# Fitting a helical minibinder to a DUF3151 protein

The starting design is a 76-residue minibinder that lays its first two helices, and the loop between them, across a largely helical face of a DUF3151 domain-containing protein from Actinomycetes. All structures and binding effects described here are computed, not measured.

Target sequence: MTGENLLGVPPTLLSSDEVGESLSANPTGDAPQSAELEALVRRHPTSSLVWALLSDRAFEAGQILPSYAYARVGYHRGLDALRKGGWRGQGPVPWSHEPNRGVLRSLYALRRAAGAIGENDEVVRLTEFLNGADATAAEAIENEQYAADPATPASSAAPSERL

Starting design: MTEDERKLAVARAAFRRVLAEVARSPPPDPDDYEDTLEAIHIVLRRELESDESRAEHDAEFDDIHRDLRARIRRRR

A model of the two together, with the target as the first chain:
Amino acid sequence: MTGENLLGVPPTLLSSDEVGESLSANPTGDAPQSAELEALVRRHPTSSLVWALLSDRAFEAGQILPSYAYARVGYHRGLDALRKGGWRGQGPVPWSHEPNRGVLRSLYALRRAAGAIGENDEVVRLTEFLNGADATAAEAIENEQYAADPATPASSAAPSERL
Amino acid sequence: MTEDERKLAVARAAFRRVLAEVARSPPPDPDDYEDTLEAIHIVLRRELESDESRAEHDAEFDDIHRDLRARIRRRR
Repeated sequence: MTGENLLGVPPTLLSSDEVGESLSANPTGDAPQSAELEALVRRHPTSSLVWALLSDRAFEAGQILPSYAYARVGYHRGLDALRKGGWRGQGPVPWSHEPNRGVLRSLYALRRAAGAIGENDEVVRLTEFLNGADATAAEAIENEQYAADPATPASSAAPSERL
Repeated sequence: MTEDERKLAVARAAFRRVLAEVARSPPPDPDDYEDTLEAIHIVLRRELESDESRAEHDAEFDDIHRDLRARIRRRR
């Protein structure tokens, strides 16, 4: 993914995601719990968003290895979706297009878990991939996590937690 | 419970979830998911400290991988 040419390559805009629409329609704003996400993944096993959220919950609980496993699946589900949407390994995947957020969240979650387990070559690759897709996505994800879940303090998102 | 036993229980749950969901919606390229399972296997194995825990993890991975290949054959 290094050196992708964003000029002249049209953005990939994924189809609407029932999971994303359902979670966005929730007026409480509470982050879904692991049990709710487990039910969602059974109904929507191709949703990169649900796998990314499972990774988030595992990471917050200090369960670094499960967070890696879930993020890896979300990453591949996201790649499947991008390819179906016309992506050929390069080009923008804008965060501003909400259905794209699942794959961007999975990339972020996988990079986070890879960093926590010392997979530094993967961190470099995933950083290049994420920046090639949308350079603003990581900051957007971090800001949204704080704003979307005031019951989850900033310390619960600390990347230094390990198994 | 030892630390390895806790890690193995957590790893088993994660692998079981991955397998169950792959079976429900097989990927367009099953080699990608075999690579995904292998990557998860290697990472989880590396964190285990005892030979006994690694052997148990290896056996669990072999069972999962065999189940995946069988499900792919049925879905072709």

The binder's helix 1 runs past the target's Pro66, Tyr70 and Trp51 to Arg42. Its helix 2 returns along the target's His76, Arg72 and Tyr68 to Leu65 and Ile117. Each mutant is compared with the parent sequence, meaning the best design so far.

## The two helices and their connecting loop

A14F/I40W is predicted to diminish binding sharply. In the parent, binder Ala14 rests on target Tyr70, and binder Ile40 on target Ala69 and Arg72. The mutant has no reliable pose. Large aromatic rings may crowd these spots, though neither mutation is tested alone.

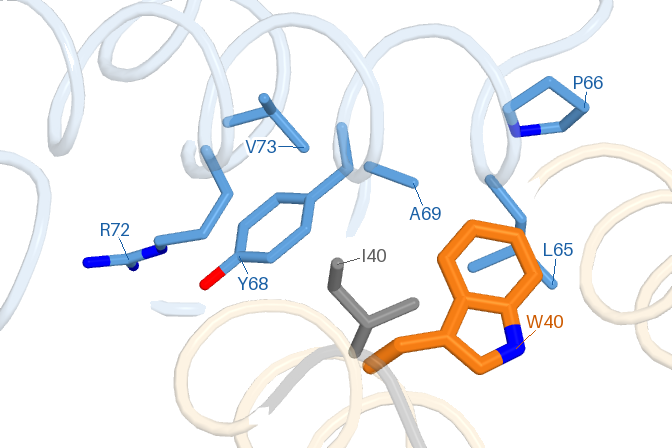
I40W beside target Ala69 and Arg72, with the old side chain in gray, the new one in orange and target residues in blue. These views use one predicted model apiece and draw its polar contacts as dashes; the text counts only contacts that most of the models share.

E3L/E21K ranks far worse. Binder Glu3 has no lasting contact, but Glu21 lies against the target's Val41, Arg42 and Trp51 and has a backbone hydrogen bond with its Arg77. The mutant cannot be placed with confidence. A positive lysine near those arginines is a plausible liability.

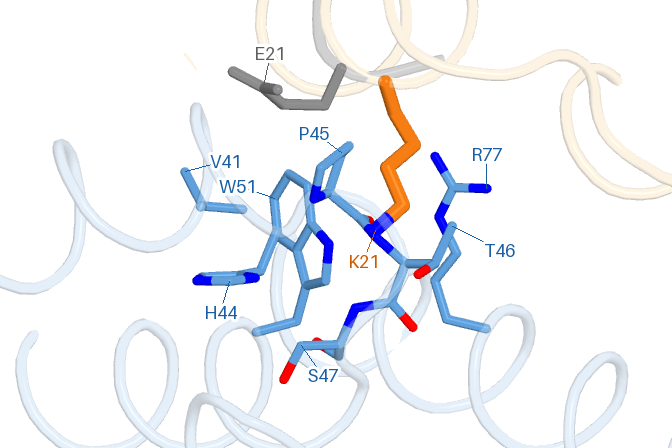
E21K overlaid on the parent's pose, near target Val41, Trp51 and Arg77.

With K7V/P28F, predicted affinity falls steeply. Binder Lys7 has no steady partner here, while Pro28, in the loop, leans on target Asp80. No dependable pose emerges. Proline restricts the backbone, so replacing it may loosen the loop, and valine is a poor helix former.

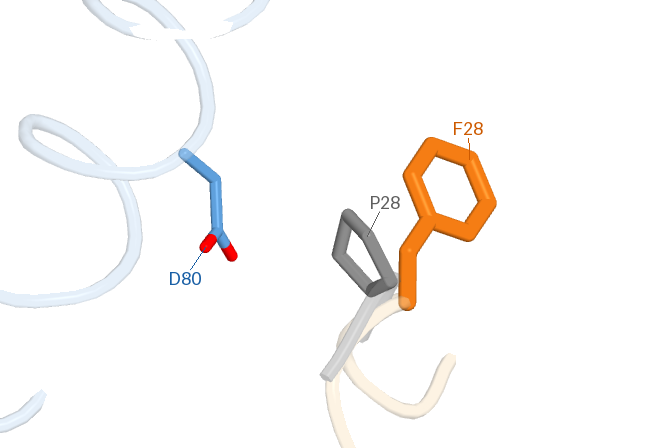
P28F overlaid on the parent's pose, next to target Asp80.

V18Y/R24Q underperforms badly in silico. Binder Val18 nestles against target Trp51 and Val73, and binder Arg24 lies along target Arg42, hydrogen bonding to its backbone. The mutant's placement is uncertain. Tyrosine may be too bulky for valine's niche, and the shorter glutamine may miss that backbone.

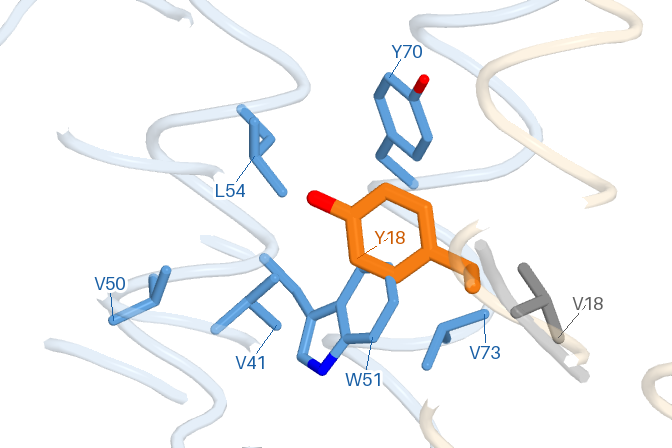
V18Y overlaid on the parent's pose, among target Trp51, Tyr70 and Val73.

For R17F/I40W, the modelled interaction gets much weaker. Binder Arg17 forms a salt bridge with target Glu38, hydrogen bonds to Tyr70 and touches Trp51. Phenylalanine can supply neither polar bond, and tryptophan again replaces the binder's compact Ile40. Either could explain why no convincing pose appears.

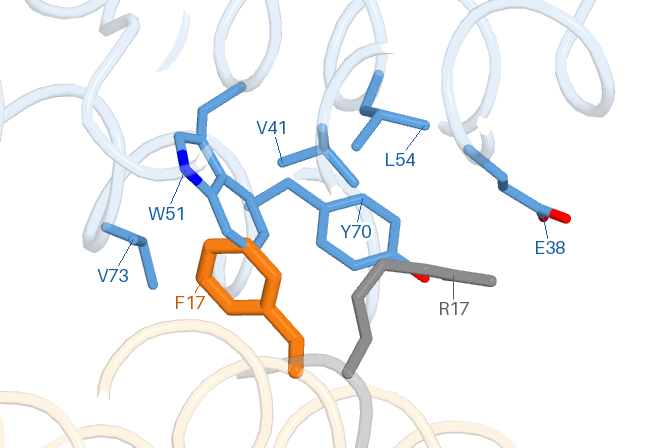
R17F overlaid on the parent's pose, facing target Glu38, Trp51 and Tyr70.

## Helix 2 and the Leu65–Ile117 patch

E47Q/H57F is predicted to boost binding greatly. Binder Glu47 touches only target Leu65, whereas Gln47 also contacts target Ile117 and hydrogen bonds to its backbone. Glutamine's amide can donate a hydrogen bond, which a charged glutamate cannot, and it removes a negative charge near target Glu119. Position 57, on the binder's helix 3, has no steady contact before or after. Gln47 is therefore the likelier cause, although the pair is never separated.

Elsewhere, binder Val18 gains target Ala69 and binder Val43 gains target Glu119. Binder Ala14 leaves target Tyr70, and binder Arg17 loses its hydrogen bond to that tyrosine and its contact with target Trp51. Both mutations pass into the parent sequence.

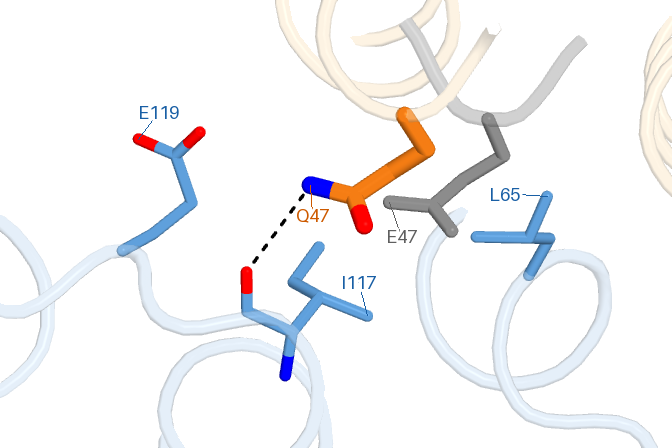
E47Q with target Leu65, Ile117 and Glu119.

S25A/L44E ranks far below this new parent. Binder Ser25 sits against target Pro45, with a backbone hydrogen bond to Arg77, and binder Leu44 meets target Leu65. The mutant has no trustworthy pose. Alanine lacks serine's hydroxyl, but putting a charge into a leucine-to-leucine contact seems the greater cost.

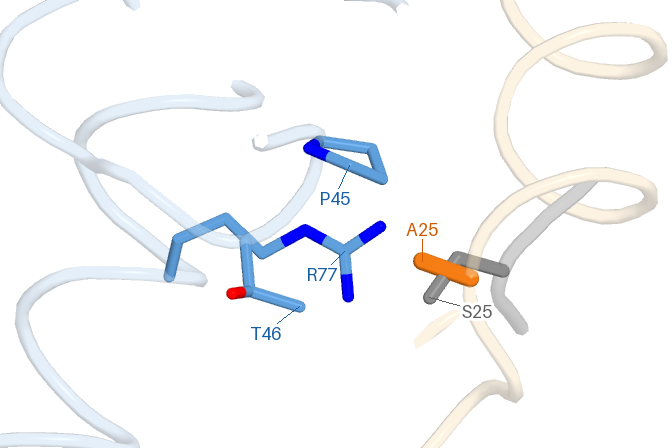
S25A overlaid on the parent's pose, by target Pro45, Thr46 and Arg77.

V43I/L44R brings a large drop in predicted affinity. Binder Val43 lies on target Tyr68 and Glu119, and Leu44 on target Leu65; the mutant's pose is unresolved. Both charges have now fared poorly at binder position 44, suggesting a hydrophobic preference, though each came with a second mutation.

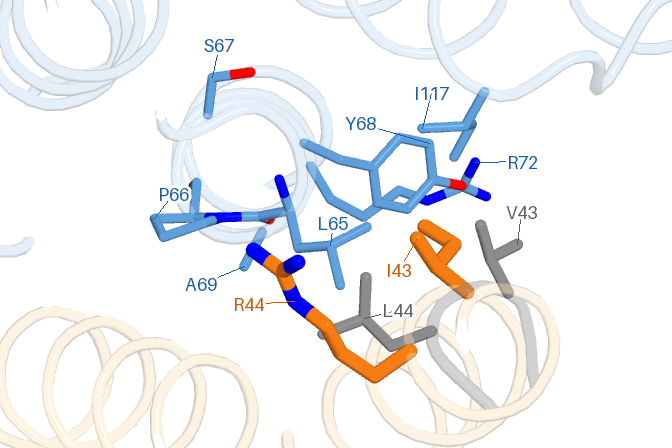
V43I/L44R overlaid on the parent's pose, near target Leu65, Tyr68 and Ile117.

## The central helix of the target and its flanks

The modelled interaction weakens greatly with V18Y/T36I. In this parent, binder Val18 touches target Ala69, Tyr70 and Val73, while binder Thr36 meets target Val73 and His76. Again no reliable pose is found. Tyrosine may crowd the site, and isoleucine removes the hydroxyl of a residue that hydrogen bonded to target His76 in the starting design.

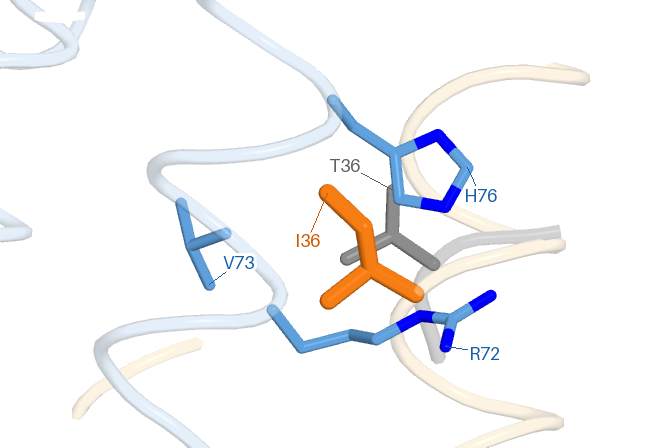
T36I overlaid on the parent's pose, against target Arg72, Val73 and His76.

R24K/V43I ranks much worse, conservative as both mutations are. Binder Lys24 only grazes target Arg42 and loses arginine's hydrogen bond to its backbone. Binder Ile43 keeps valine's partners, target Tyr68 and Glu119. Yet binder Gln47 loses its hydrogen bond to target Ile117, and binder Ser25 slips off target Pro45. Small changes appear to unsettle both ends of the interface.

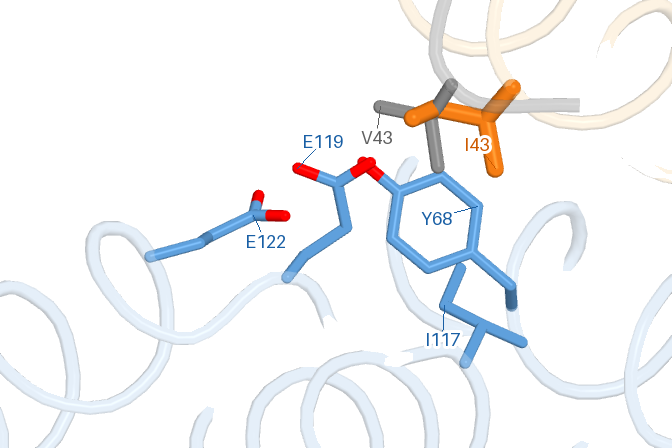
V43I beside target Tyr68, Ile117 and Glu119.

R24K/D35R is predicted to diminish binding heavily. Binder Asp35 has no steady contact, and the mutant has no dependable pose to inspect. With lysine again replacing the binder's Arg24, the simplest inference is that arginine's guanidinium group holds the backbone of target Arg42 better. The added positive charge at position 35 may also matter.

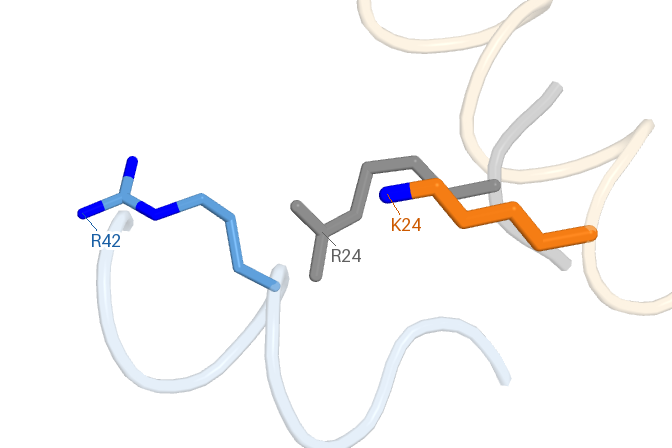
R24K next to target Arg42.

In silico, R17E/A39L underperforms by a wide margin. The parent's Arg17 pairs with target Glu38 and rests on target Tyr70, while its Ala39 just brushes target Arg72. The mutant's position is uncertain. Glutamate would turn the salt bridge into a repulsion, and like phenylalanine it cannot replace arginine's positive charge.

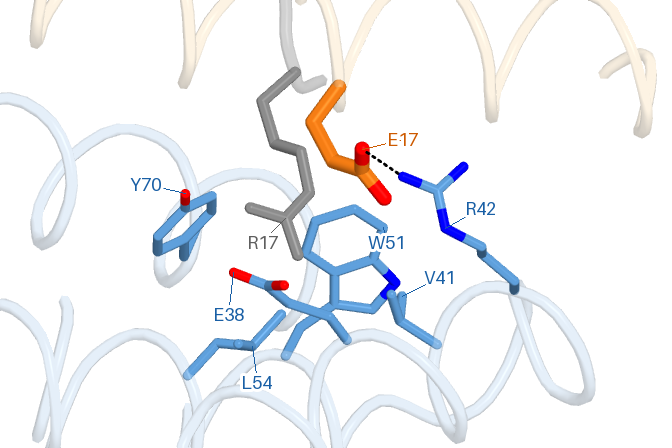
R17E among target Glu38, Leu54 and Tyr70.

## Helix 1, from Pro66 to Trp51 on the target

With V10A/V22L, predicted affinity rises. Binder Ala10 keeps valine's contact with target Pro66, and Leu22 lightly touches target Arg77, where Val22 had no steady partner. New contacts also join binder Lys7 to target Leu65, binder Arg17 to target Leu54, and binder Leu44 to target Tyr68.

The smaller alanine may let helix 1 settle closer, and both new residues favor a helix more than valine does. Their separate contributions are unknown. The pair joins E47Q/H57F in the parent sequence.

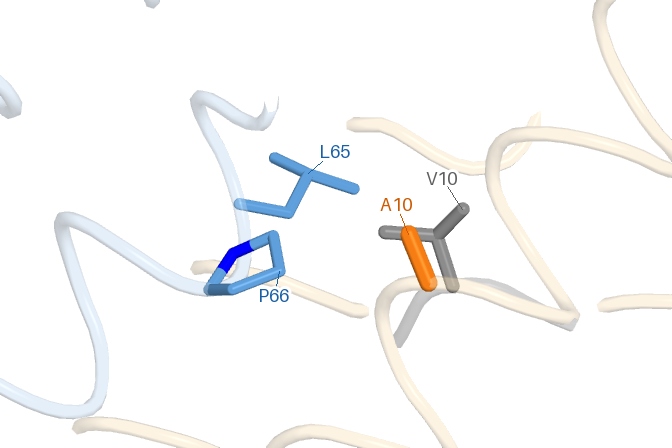
V10A beside target Leu65 and Pro66.

A14N/Q47N ranks far worse than the updated parent. Binder Ala14 now rests on target Pro66, and Gln47 still bonds to the backbone of target Ile117. No convincing pose remains. Asparagine keeps glutamine's amide but is one carbon shorter, so it may not reach. At binder position 14, it may be too large for alanine's space, as phenylalanine may have been.

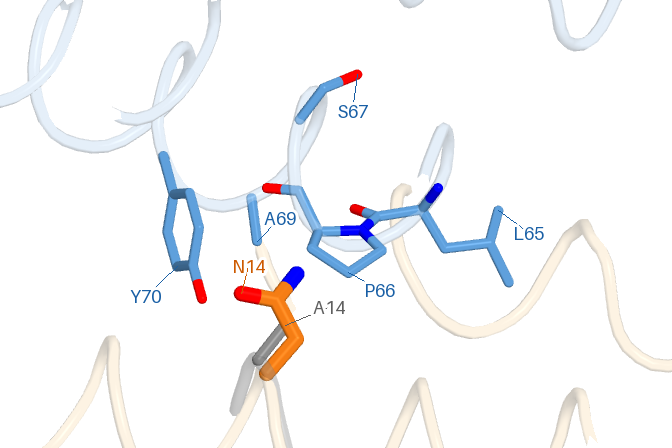
A14N overlaid on the parent's pose, near target Pro66, Ala69 and Tyr70.

Predicted binding drops sharply for V18R/I40V. Binder Val18 contacts target Tyr70 and Val73, and binder Ile40 contacts target Ala69 and Arg72. The mutant cannot be reliably placed. Arginine would push a long, charged chain into a nonpolar patch, while valine may underfill a space that tryptophan may have overfilled.

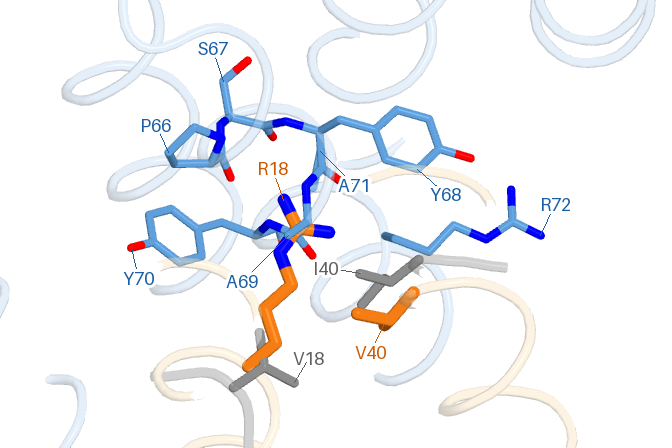
V18R/I40V overlaid on the parent's pose, around target Ala69, Tyr70 and Arg72.

V18M/E21V makes the modelled interaction much weaker. Binder Met18 keeps target Val73 but trades Tyr70 for Trp51 and Ala69. Binder Val21 retains glutamate's contacts with target Val41 and Trp51, adding Arg42 and Pro45. Binder Arg17 gains contact with target Glu38 and a hydrogen bond to Tyr70, but stops lying against Tyr70 and Leu54. Binder Thr36 loses target Arg72.

These contacts do not clearly explain the drop. Valine, like lysine earlier, removes a negative charge near the target's arginines, and methionine may shift the helix.

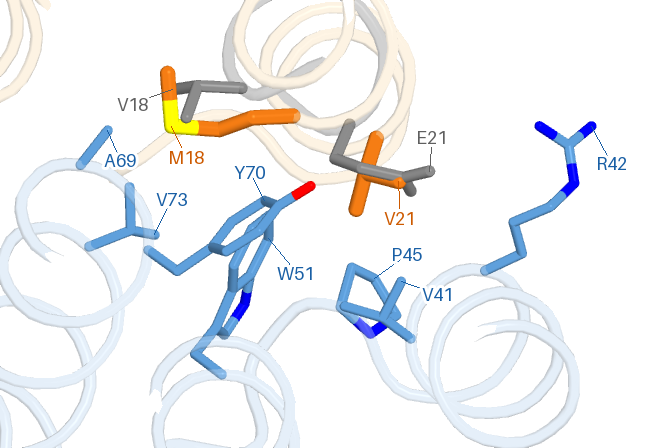
V18M/E21V with target Val41, Trp51, Tyr70 and Val73.

## The whole interface

The best design carries V10A/V22L/E47Q/H57F. It ranks far better than the start, and its interface is predicted with confidence.

Final design: MTEDERKLAAARAAFRRVLAELARSPPPDPDDYEDTLEAIHIVLRRQLESDESRAEFDAEFDDIHRDLRARIRRRR

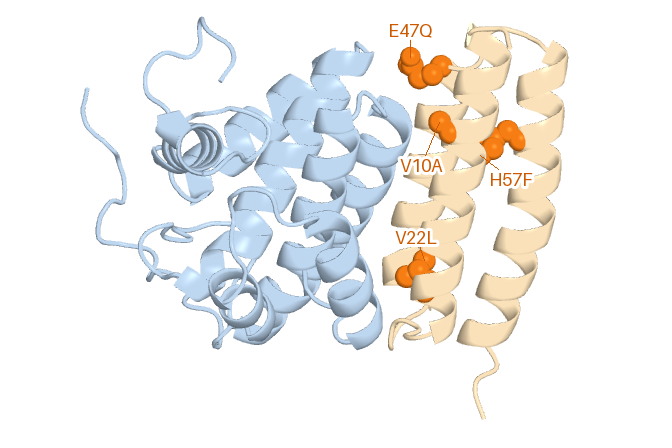
The final complex, with the target in pale blue, the binder in pale orange and the side chains that differ from the start as orange spheres.

Because mutations came in pairs, preferences at single positions are inferences. On binder helix 1, the predictions favor small residues at 10 and 14 against target Pro66, arginine at 17 for target Glu38, and compact valine at 18 against target Tyr70 and Val73. They also favor keeping the binder's Glu21 and Arg24, although Arg24 has no steady contact in the final model.

On binder helix 2, they favor medium hydrophobic side chains at 40, 43 and 44, covering the target's Leu65, Tyr68, Ala69 and Arg72. Glutamine at binder position 47 has the length and donor group to bond to the backbone of target Ile117. Binder Thr36 hydrogen bonds to target His76, while binder Tyr33 and Arg46, neither of them varied, make polar bonds to target Arg77 and Glu119.

The predictions argue against bulky rings at binder positions 14, 18 and 40, charges at 18 and 44, removing the charges at 17 and 21, and shortening the side chains at 24 and 47. This target appears to want a close fit of modest side chains, held by well-placed polar bonds at the edges.